The target is a thioredoxin from an unclassified Caudoviricetes virus, or possibly one domain of that protein.

Target sequence: MMKLNDKNFHRALKSQRLVVMFSAAWAGPCNLVRPTYDEASEGLKDKAVFAEFDVDDNPSIPETYGVRALPTFILFEGGVPVTVKAGAIPAEAIKEMVDPPAPTKGKKAKR

The binder is a helical miniprotein of 74 residues, starting as: SLFDLDPNPKTKEELYDYFARLFDLLAKADAEEVYRFWEFRREAFKRFGFSPEEKREFRERLAAYSREIARRLQ

Structure prediction before any mutation:
């Protein structure tokens, strides 16, 4: 698991796809989800780079990206946030961030 | 809930006493409540002029408490 701080965060954004868990070491919901996040990252390492950002290291980056819950997961594609999920989400929700189900055919006109 | 407690501590000692009472509530806090605790802690550090050493000591106490709670849940 890559560990991010203010010194390497913007370099990590150069990844084609990056998932960041914004967390705190003392936070119960973060500690509940961390084993699940670590396992998902190993199974999905060919889909994205997975990282963790401790909000106690730097408050400005979480604030810049609108983090309002711990944990918060953000998928970045080409340095741009494209998906946000908050809370101690299940493994399937983490998987769907980087490997979403195919869209249905019924509403393709504006995709 | 954690956010229904709105203390007005006047000293660092009263602030520490308040945080000690909150630690059990943090064990049951949801993701939004944990974030609000993080915000409150940062504001309190500014209000009472915490030094870098005082911030580190507080973080160590909070981390130790979090490990104790994790042990109880196993």
């Amino acid at each position: 698991m890559m560990k991010l701080n203010d010194k390497n965060f913007h370099r990590a954004l150069k990844s084609q796809r990056l998932v960041v868990m914004f967390s705190a070491a003392w936070a119960g919901p973060c500690n509940l989800v961390r084993p699940t996040y670590d396992e998902a990252s190993e199974g999905l390492k060919d889909k994205a780079v997975f990282a963790e950002f401790d909000v106690d290291d730097n408050p400005s980056i979480p604030e810049t990206y609108g983090v309002r819950a711990l944990p918060t997961f953000i998928l970045f594609e080409g340095g741009v946030p494209v998906t946000v999920k908050a809370g101690a989400i299940p493994a399937e929700a983490i998987k769907e961030m980087v490997d979403p189900p195919a869209p249905t055919k019924g509403k393709k006109a504006k995709r | 809930s954690l956010f229904d407690l709105d203390p007005n501590p006047k000293t660092k000692e009263e602030l520490y006493d308040y945080f000690a009472r909150l630690f059990d509530l943090l064990a049951k806090a949801d993701a939004e409540e944990v974030y609000r605790f993080w915000e409150f802690r940062r504001e309190a550090f500014k209000r009472f002029g915490f030094s870098p050493e005082e911030k580190r000591e507080f973080r160590e106490r909070l981390a130790a408490y979090s490990r104790e709670i994790a042990r109880r849940l196993q």

The site spans the target's loop around W26 and the adjoining helix, a helical patch bearing V55, D56 and P59, and a loop from V67 to P71. The starting binder meets it mainly through helix 2, with support from helix 3. All structures and outcomes here are computed predictions, with no experiment to confirm them.

Each round mutates the reference, the best design so far, and its mutations carry forward only if the variant becomes the new reference.

## Round 1

Problem: What do Y35F in binder helix 2 and R59I in helix 3 do together?

Solution: The variant is predicted to bind better and becomes the reference. Losing the hydroxyl costs position 35 its hydrogen bonds to target V67 and R68, but the ring still lies along V67 to L70. Binder I59 rests against target D56, which the arginine only grazed, and binder A63 gains target A25 and W26. Closer packing may outweigh the lost bonds, though neither mutation can be credited alone.

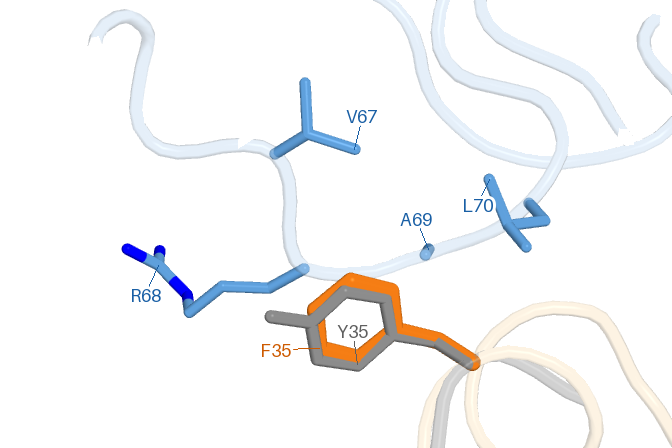
Y35F, with the old side chain in gray, the new one in orange and target V67, R68, A69 and L70 in blue. Throughout, dashed lines are the polar contacts of just the one model drawn; the text follows the consensus of the predictions, so the two can differ.

## Round 2

Problem: How does W38Y, a smaller aromatic in helix 2, fare?

Solution: It is predicted to be neutral, so the reference stays. Tryptophan touches target W26, V55, P59 and L70 and hydrogen-bonds to D56. Tyrosine keeps W26 and V55 and bonds to the V55 backbone instead, apparently an even trade.

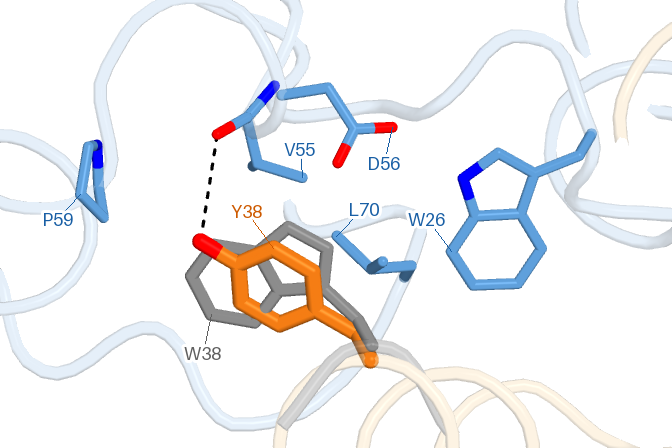
W38Y among target W26, V55, D56, P59 and L70.

## Round 3

Problem: What happens when F37Y adds a hydroxyl in helix 2?

Solution: The calculation disfavors it. Binder F37 lies against target W26, whereas the variant cannot be placed reliably. The polar group may be poorly accommodated in this nonpolar contact.

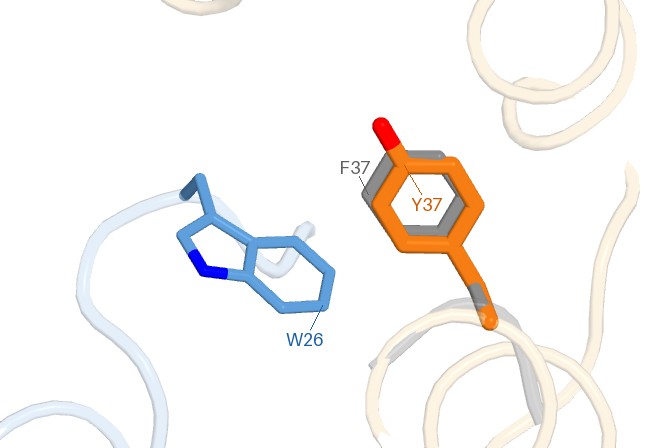
F37Y beside target W26.

## Round 4

Problem: What comes of pairing R36A with W38Y in helix 2?

Solution: The modelled interaction is about as strong as before, and neither mutation is kept. Binder position 36 has no lasting target contact as arginine or alanine. Y38 again swaps the hydrogen bond to target D56 for one to the V55 backbone.

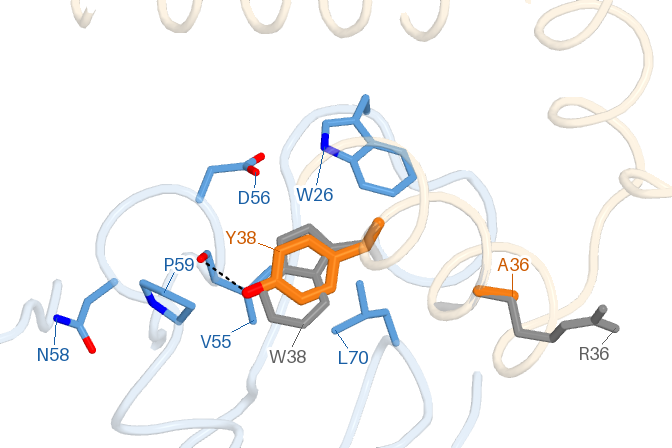
W38Y and R36A with target W26, V55, D56, N58, P59 and L70.

## Round 5

Problem: How does the design respond to F40L in helix 2?

Solution: It is predicted to bind far worse. Binder F40 makes no steady contact with the target, yet the variant has no dependable bound arrangement. Contacts do not explain this; the ring may support the binder's own fold.

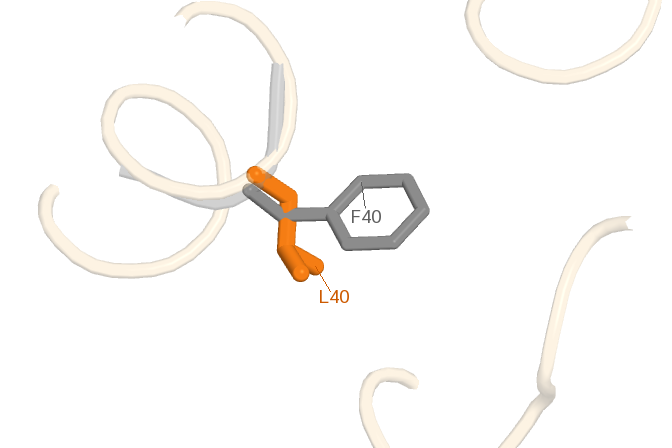
F40L, with no target residue near enough to draw.

## Round 6

Problem: What is the effect of V34T and W38Y in helix 2 with A70L in helix 3?

Solution: The set is predicted to be neutral and is not adopted. Binder T34 loses valine's contact with target P29, Y38 bonds to the target's V55 backbone, and the new leucine reaches target N31 and L32. A loss and a gain may be cancelling.

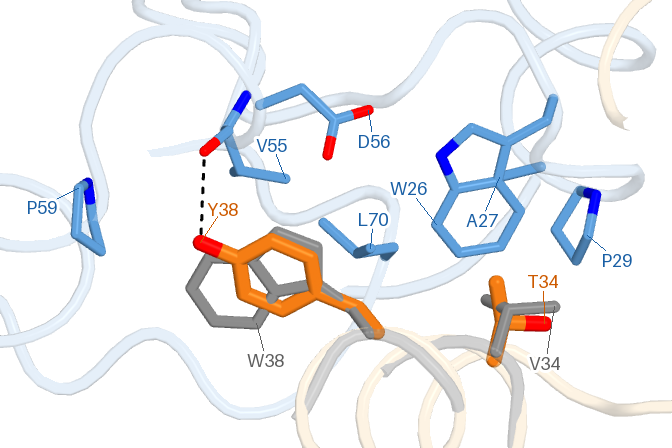
W38Y and V34T with target W26, A27, P29, V55, D56, P59 and L70.

## Round 7

Problem: What follows from D30Y in a binder loop and F35L in helix 2?

Solution: The pair is strongly disfavored by the calculation. In the reference, D30 only brushes target P29, while F35 covers target V67 to L70. The variant's placement is uncertain. Losing the flat ring is a plausible cause, but D30Y may contribute.

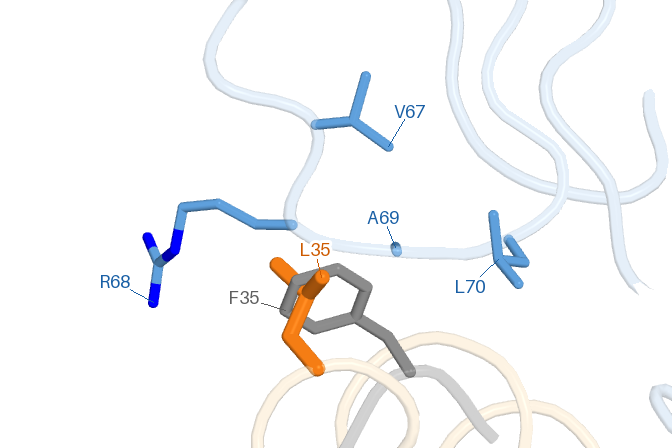
F35L beside target V67, R68, A69 and L70.

## Round 8

Problem: What does F35H in helix 2 do by itself?

Solution: It is predicted to be highly deleterious. Phenylalanine's fit along target V67 to L70 gives way to a complex that cannot be modelled with confidence. Histidine is also flat, but probably too small or polar for this surface.

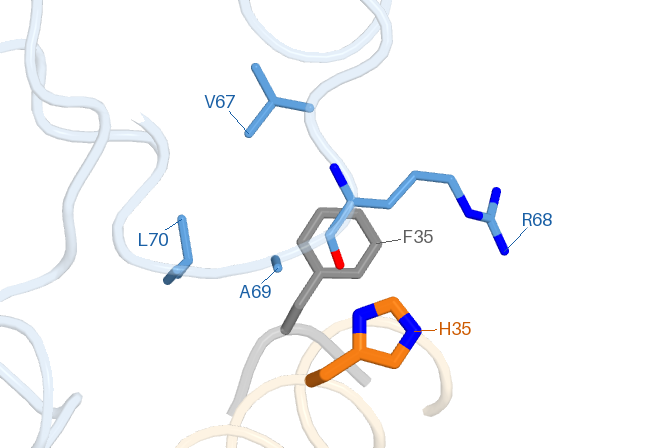
F35H with the target loop from V67 to L70.

## Round 9

Problem: How do R21A and F23V in helix 1 combine with W38Y?

Solution: The modelled interaction gets stronger, and all three enter the reference. Binder A21, like the arginine, has no steady target contact, and V23 now lightly touches target W26. Y38 meets target W26, V55 and L70 and bonds to the V55 backbone. Binder A31 gains target A69, while binder V34 and L62 lose target A27 and W26 respectively. Since W38Y alone is neutral, the helix 1 changes probably matter, perhaps by altering how the helices settle.

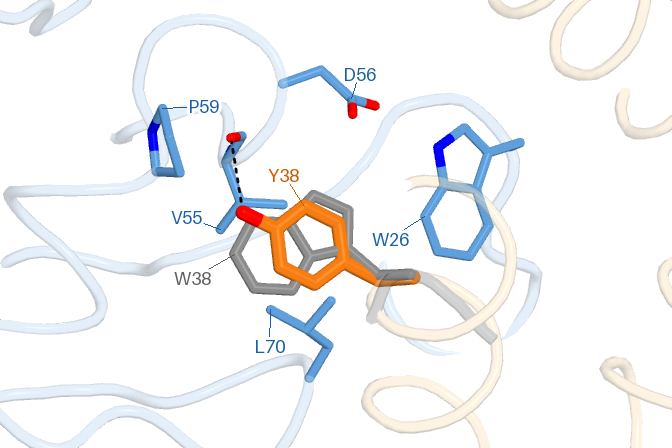
W38Y surrounded by target W26, V55, D56, P59 and L70.

## Round 10

Problem: What results from F35I in helix 2 with A63N in helix 3?

Solution: Predicted binding is far worse. The mutations replace the ring lying on target V67 to L70 and the methyl group touching target A25, and no trustworthy complex emerges. Branched isoleucine, the larger and polar asparagine, or both may fit badly.

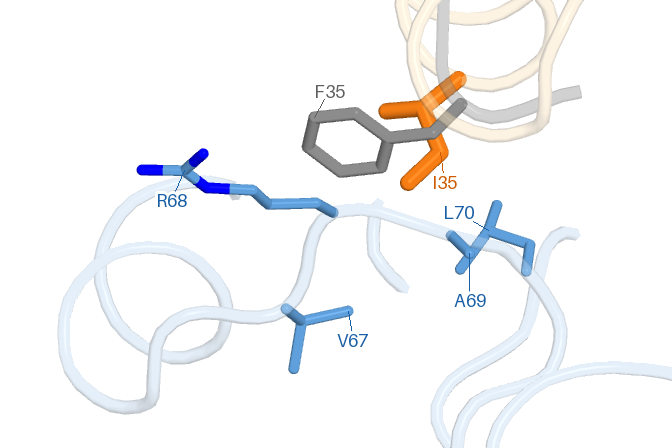
F35I next to target V67, R68, A69 and L70.

## Round 11

Problem: What does trimming a helix 3 side chain with Y65V do?

Solution: It is predicted to be beneficial and joins the reference. Neither residue at position 65 holds a target contact, but binder L62 regains target W26. The effect therefore seems indirect, possibly through a shift of helix 3.

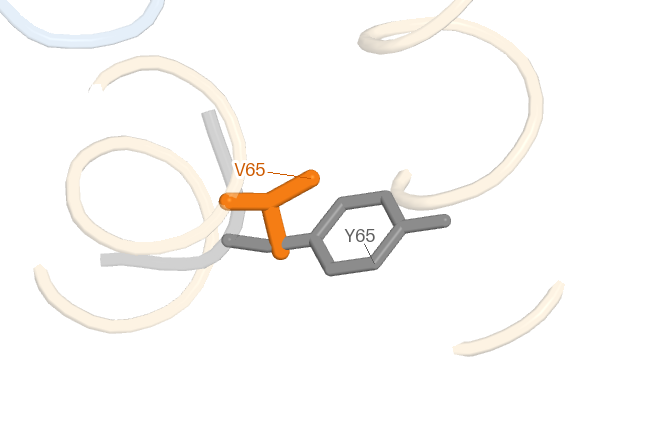
Y65V, with no target residue within drawing range.

## Round 12

Problem: How do two threonines, V34T in helix 2 and I69T in helix 3, fare?

Solution: The modelled interaction gets weaker. Binder position 34 trades target P29 for A27, and position 69 remains without steady contact. Binder Y38 picks up target L70, but binder L62 loses target W26. A hydroxyl in valine's nonpolar setting may be costly, though this round cannot separate the mutations.

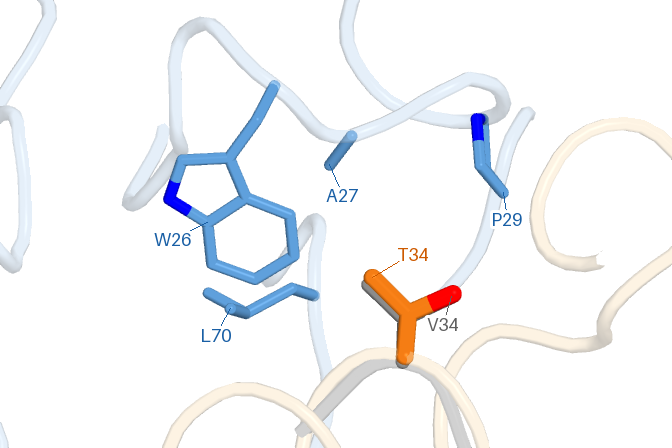
V34T among target W26, A27, P29 and L70.

## Round 13

Problem: What about R41V and R42Y in helix 2 with L62V in helix 3?

Solution: The trio is predicted to be very harmful. In the reference, R41 forms a salt bridge with target D56, R42 leans on target P59, and L62 meets target W26. The variant finds no convincing position. Valine cannot pair with the aspartate's charge, but any of the three could be responsible.

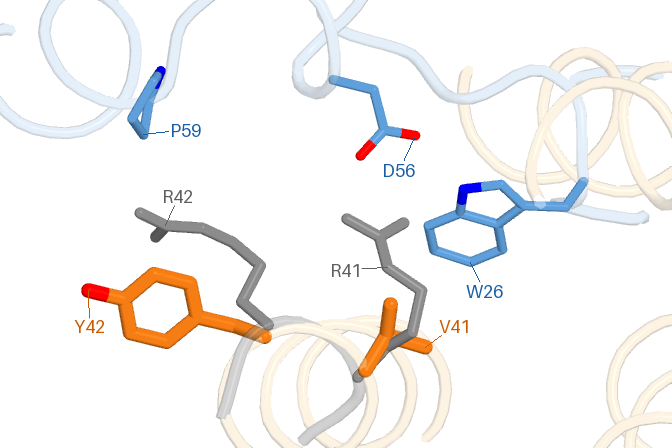
R42Y and R41V, overlaid on the earlier design's pose, with target W26, D56 and P59.

## Round 14

Problem: What happens with D24P in helix 1 and A70L in helix 3?

Solution: The calculation favors the pair, and both are carried forward. Position 24 has no steady target contact before or after, while leucine reaches target N31 and L32, which alanine does not. This added packing is the likelier explanation, although proline could influence the binder's shape.

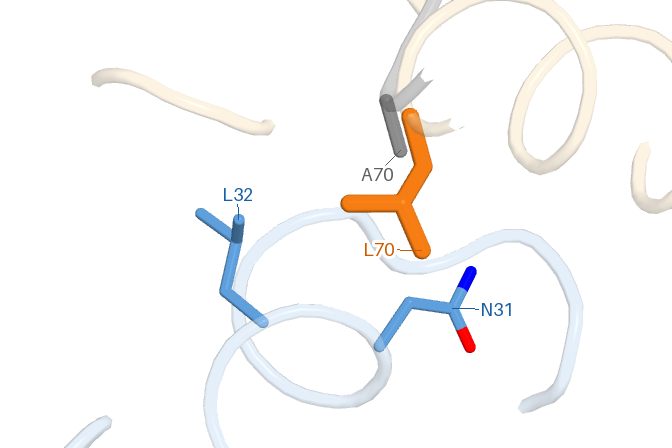
A70L beside target N31 and L32.

## Round 15

Problem: How does the binder take A31I and Y38V in helix 2 plus I59Y in helix 3?

Solution: It is predicted to bind much worse. Binder A31 touches target A69 and shares a backbone hydrogen bond with target L70; Y38 rests on target W26 and V55, and I59 on target D56. The variant's contacts cannot be assigned reliably. Crowding near the backbone bond, the lost ring and extra bulk at 59 are all possible causes.

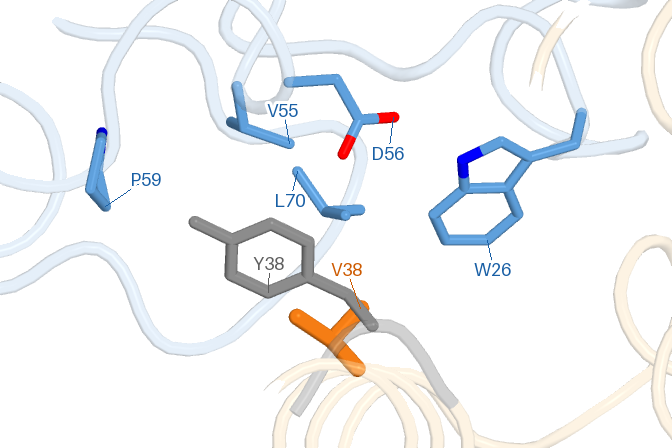
Y38V, overlaid on the earlier design's pose, with target W26, V55, D56, P59 and L70.

## Round 16

Problem: What does V34T in helix 2 do alone?

Solution: It is predicted to be deleterious. Valine contacts target W26, P29 and L70, and threonine retains only L70. Their shapes are similar, so polarity is the likely problem. In round 6, the accompanying mutations may have masked this cost.

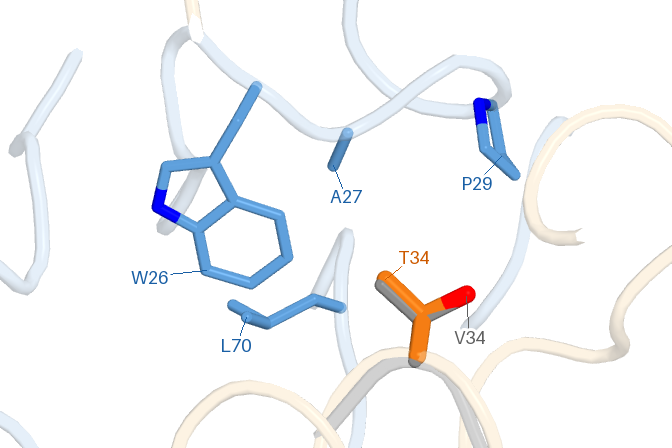
V34T with target W26, A27, P29 and L70.

## Round 17

Problem: What is the outcome of A31S with F35H in helix 2?

Solution: The modelled interaction becomes far weaker. Polar groups replace nonpolar ones facing the target's V67 to L70 loop, and the bound geometry is unresolved. F35H alone is similarly damaging in round 8, so serine's part is unknown.

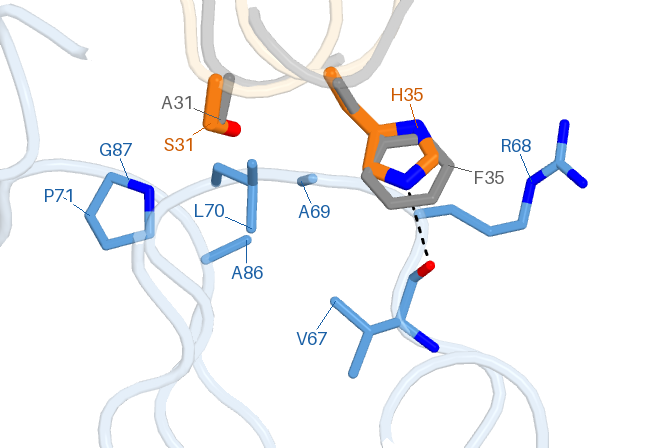
F35H and A31S with target V67 to P71, A86 and G87.

## Round 18

Problem: What do P7A in a binder loop and A27F in helix 1 bring?

Solution: They are predicted to be helpful and enter the reference. Position 7 has no lasting target contact either way. Binder A27 only skims target P29, whereas phenylalanine lies against target G28 and L32. Glycine leaves room for a ring and leucine offers a hydrophobic partner, which may explain the gain, though A27F is not tested alone.

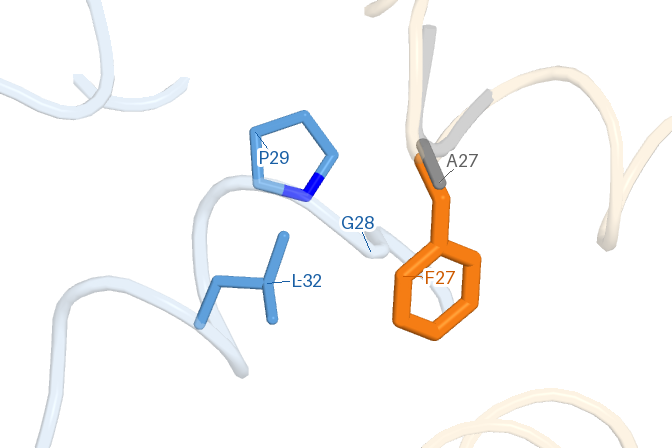
A27F beside target G28, P29 and L32.

## The resulting design

The best design overall comes from round 18 and is predicted to bind far better than the start. It carries P7A, R21A, F23V, D24P, A27F, Y35F, W38Y, R59I, Y65V and A70L.

Final sequence: SLFDLDANPKTKEELYDYFAALVPLLFKADAEEVFRFYEFRREAFKRFGFSPEEKREFIERLAAVSREILRRLQ

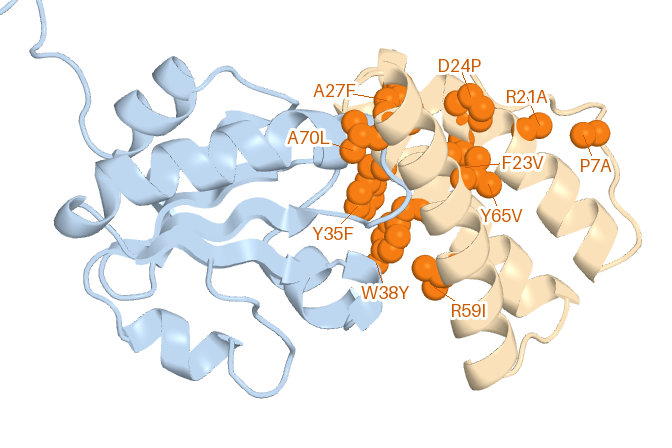
The whole final complex, with the target in pale blue, the binder in pale orange and side chains that differ from the start as orange spheres.

## What this target wants

The predictions favor a largely nonpolar face on binder helix 2. Valine at 34 fits among target W26, P29 and L70, phenylalanine at 35 covers target V67 to L70, and phenylalanine at 37 meets target W26. Either tyrosine or tryptophan serves at 38. Every favored design also keeps small A31, with its backbone bond to target L70, and R41, paired with target D56, though neither is tested alone.

Around that core, the favored designs add hydrophobic reach: binder F27 toward target G28 and L32, binder L70 toward target N31, and binder I59 against target D56. They retain binder L62 and S66 on target W26, and binder A63 on target A25.

The calculations argue against threonine at 34, histidine at 35 and tyrosine at 37, and, less certainly, against replacing the rings at 35 or 38 with aliphatic side chains. Positions without target contacts matter too: the predictions prefer phenylalanine to leucine at 40, and valine to tyrosine at 65.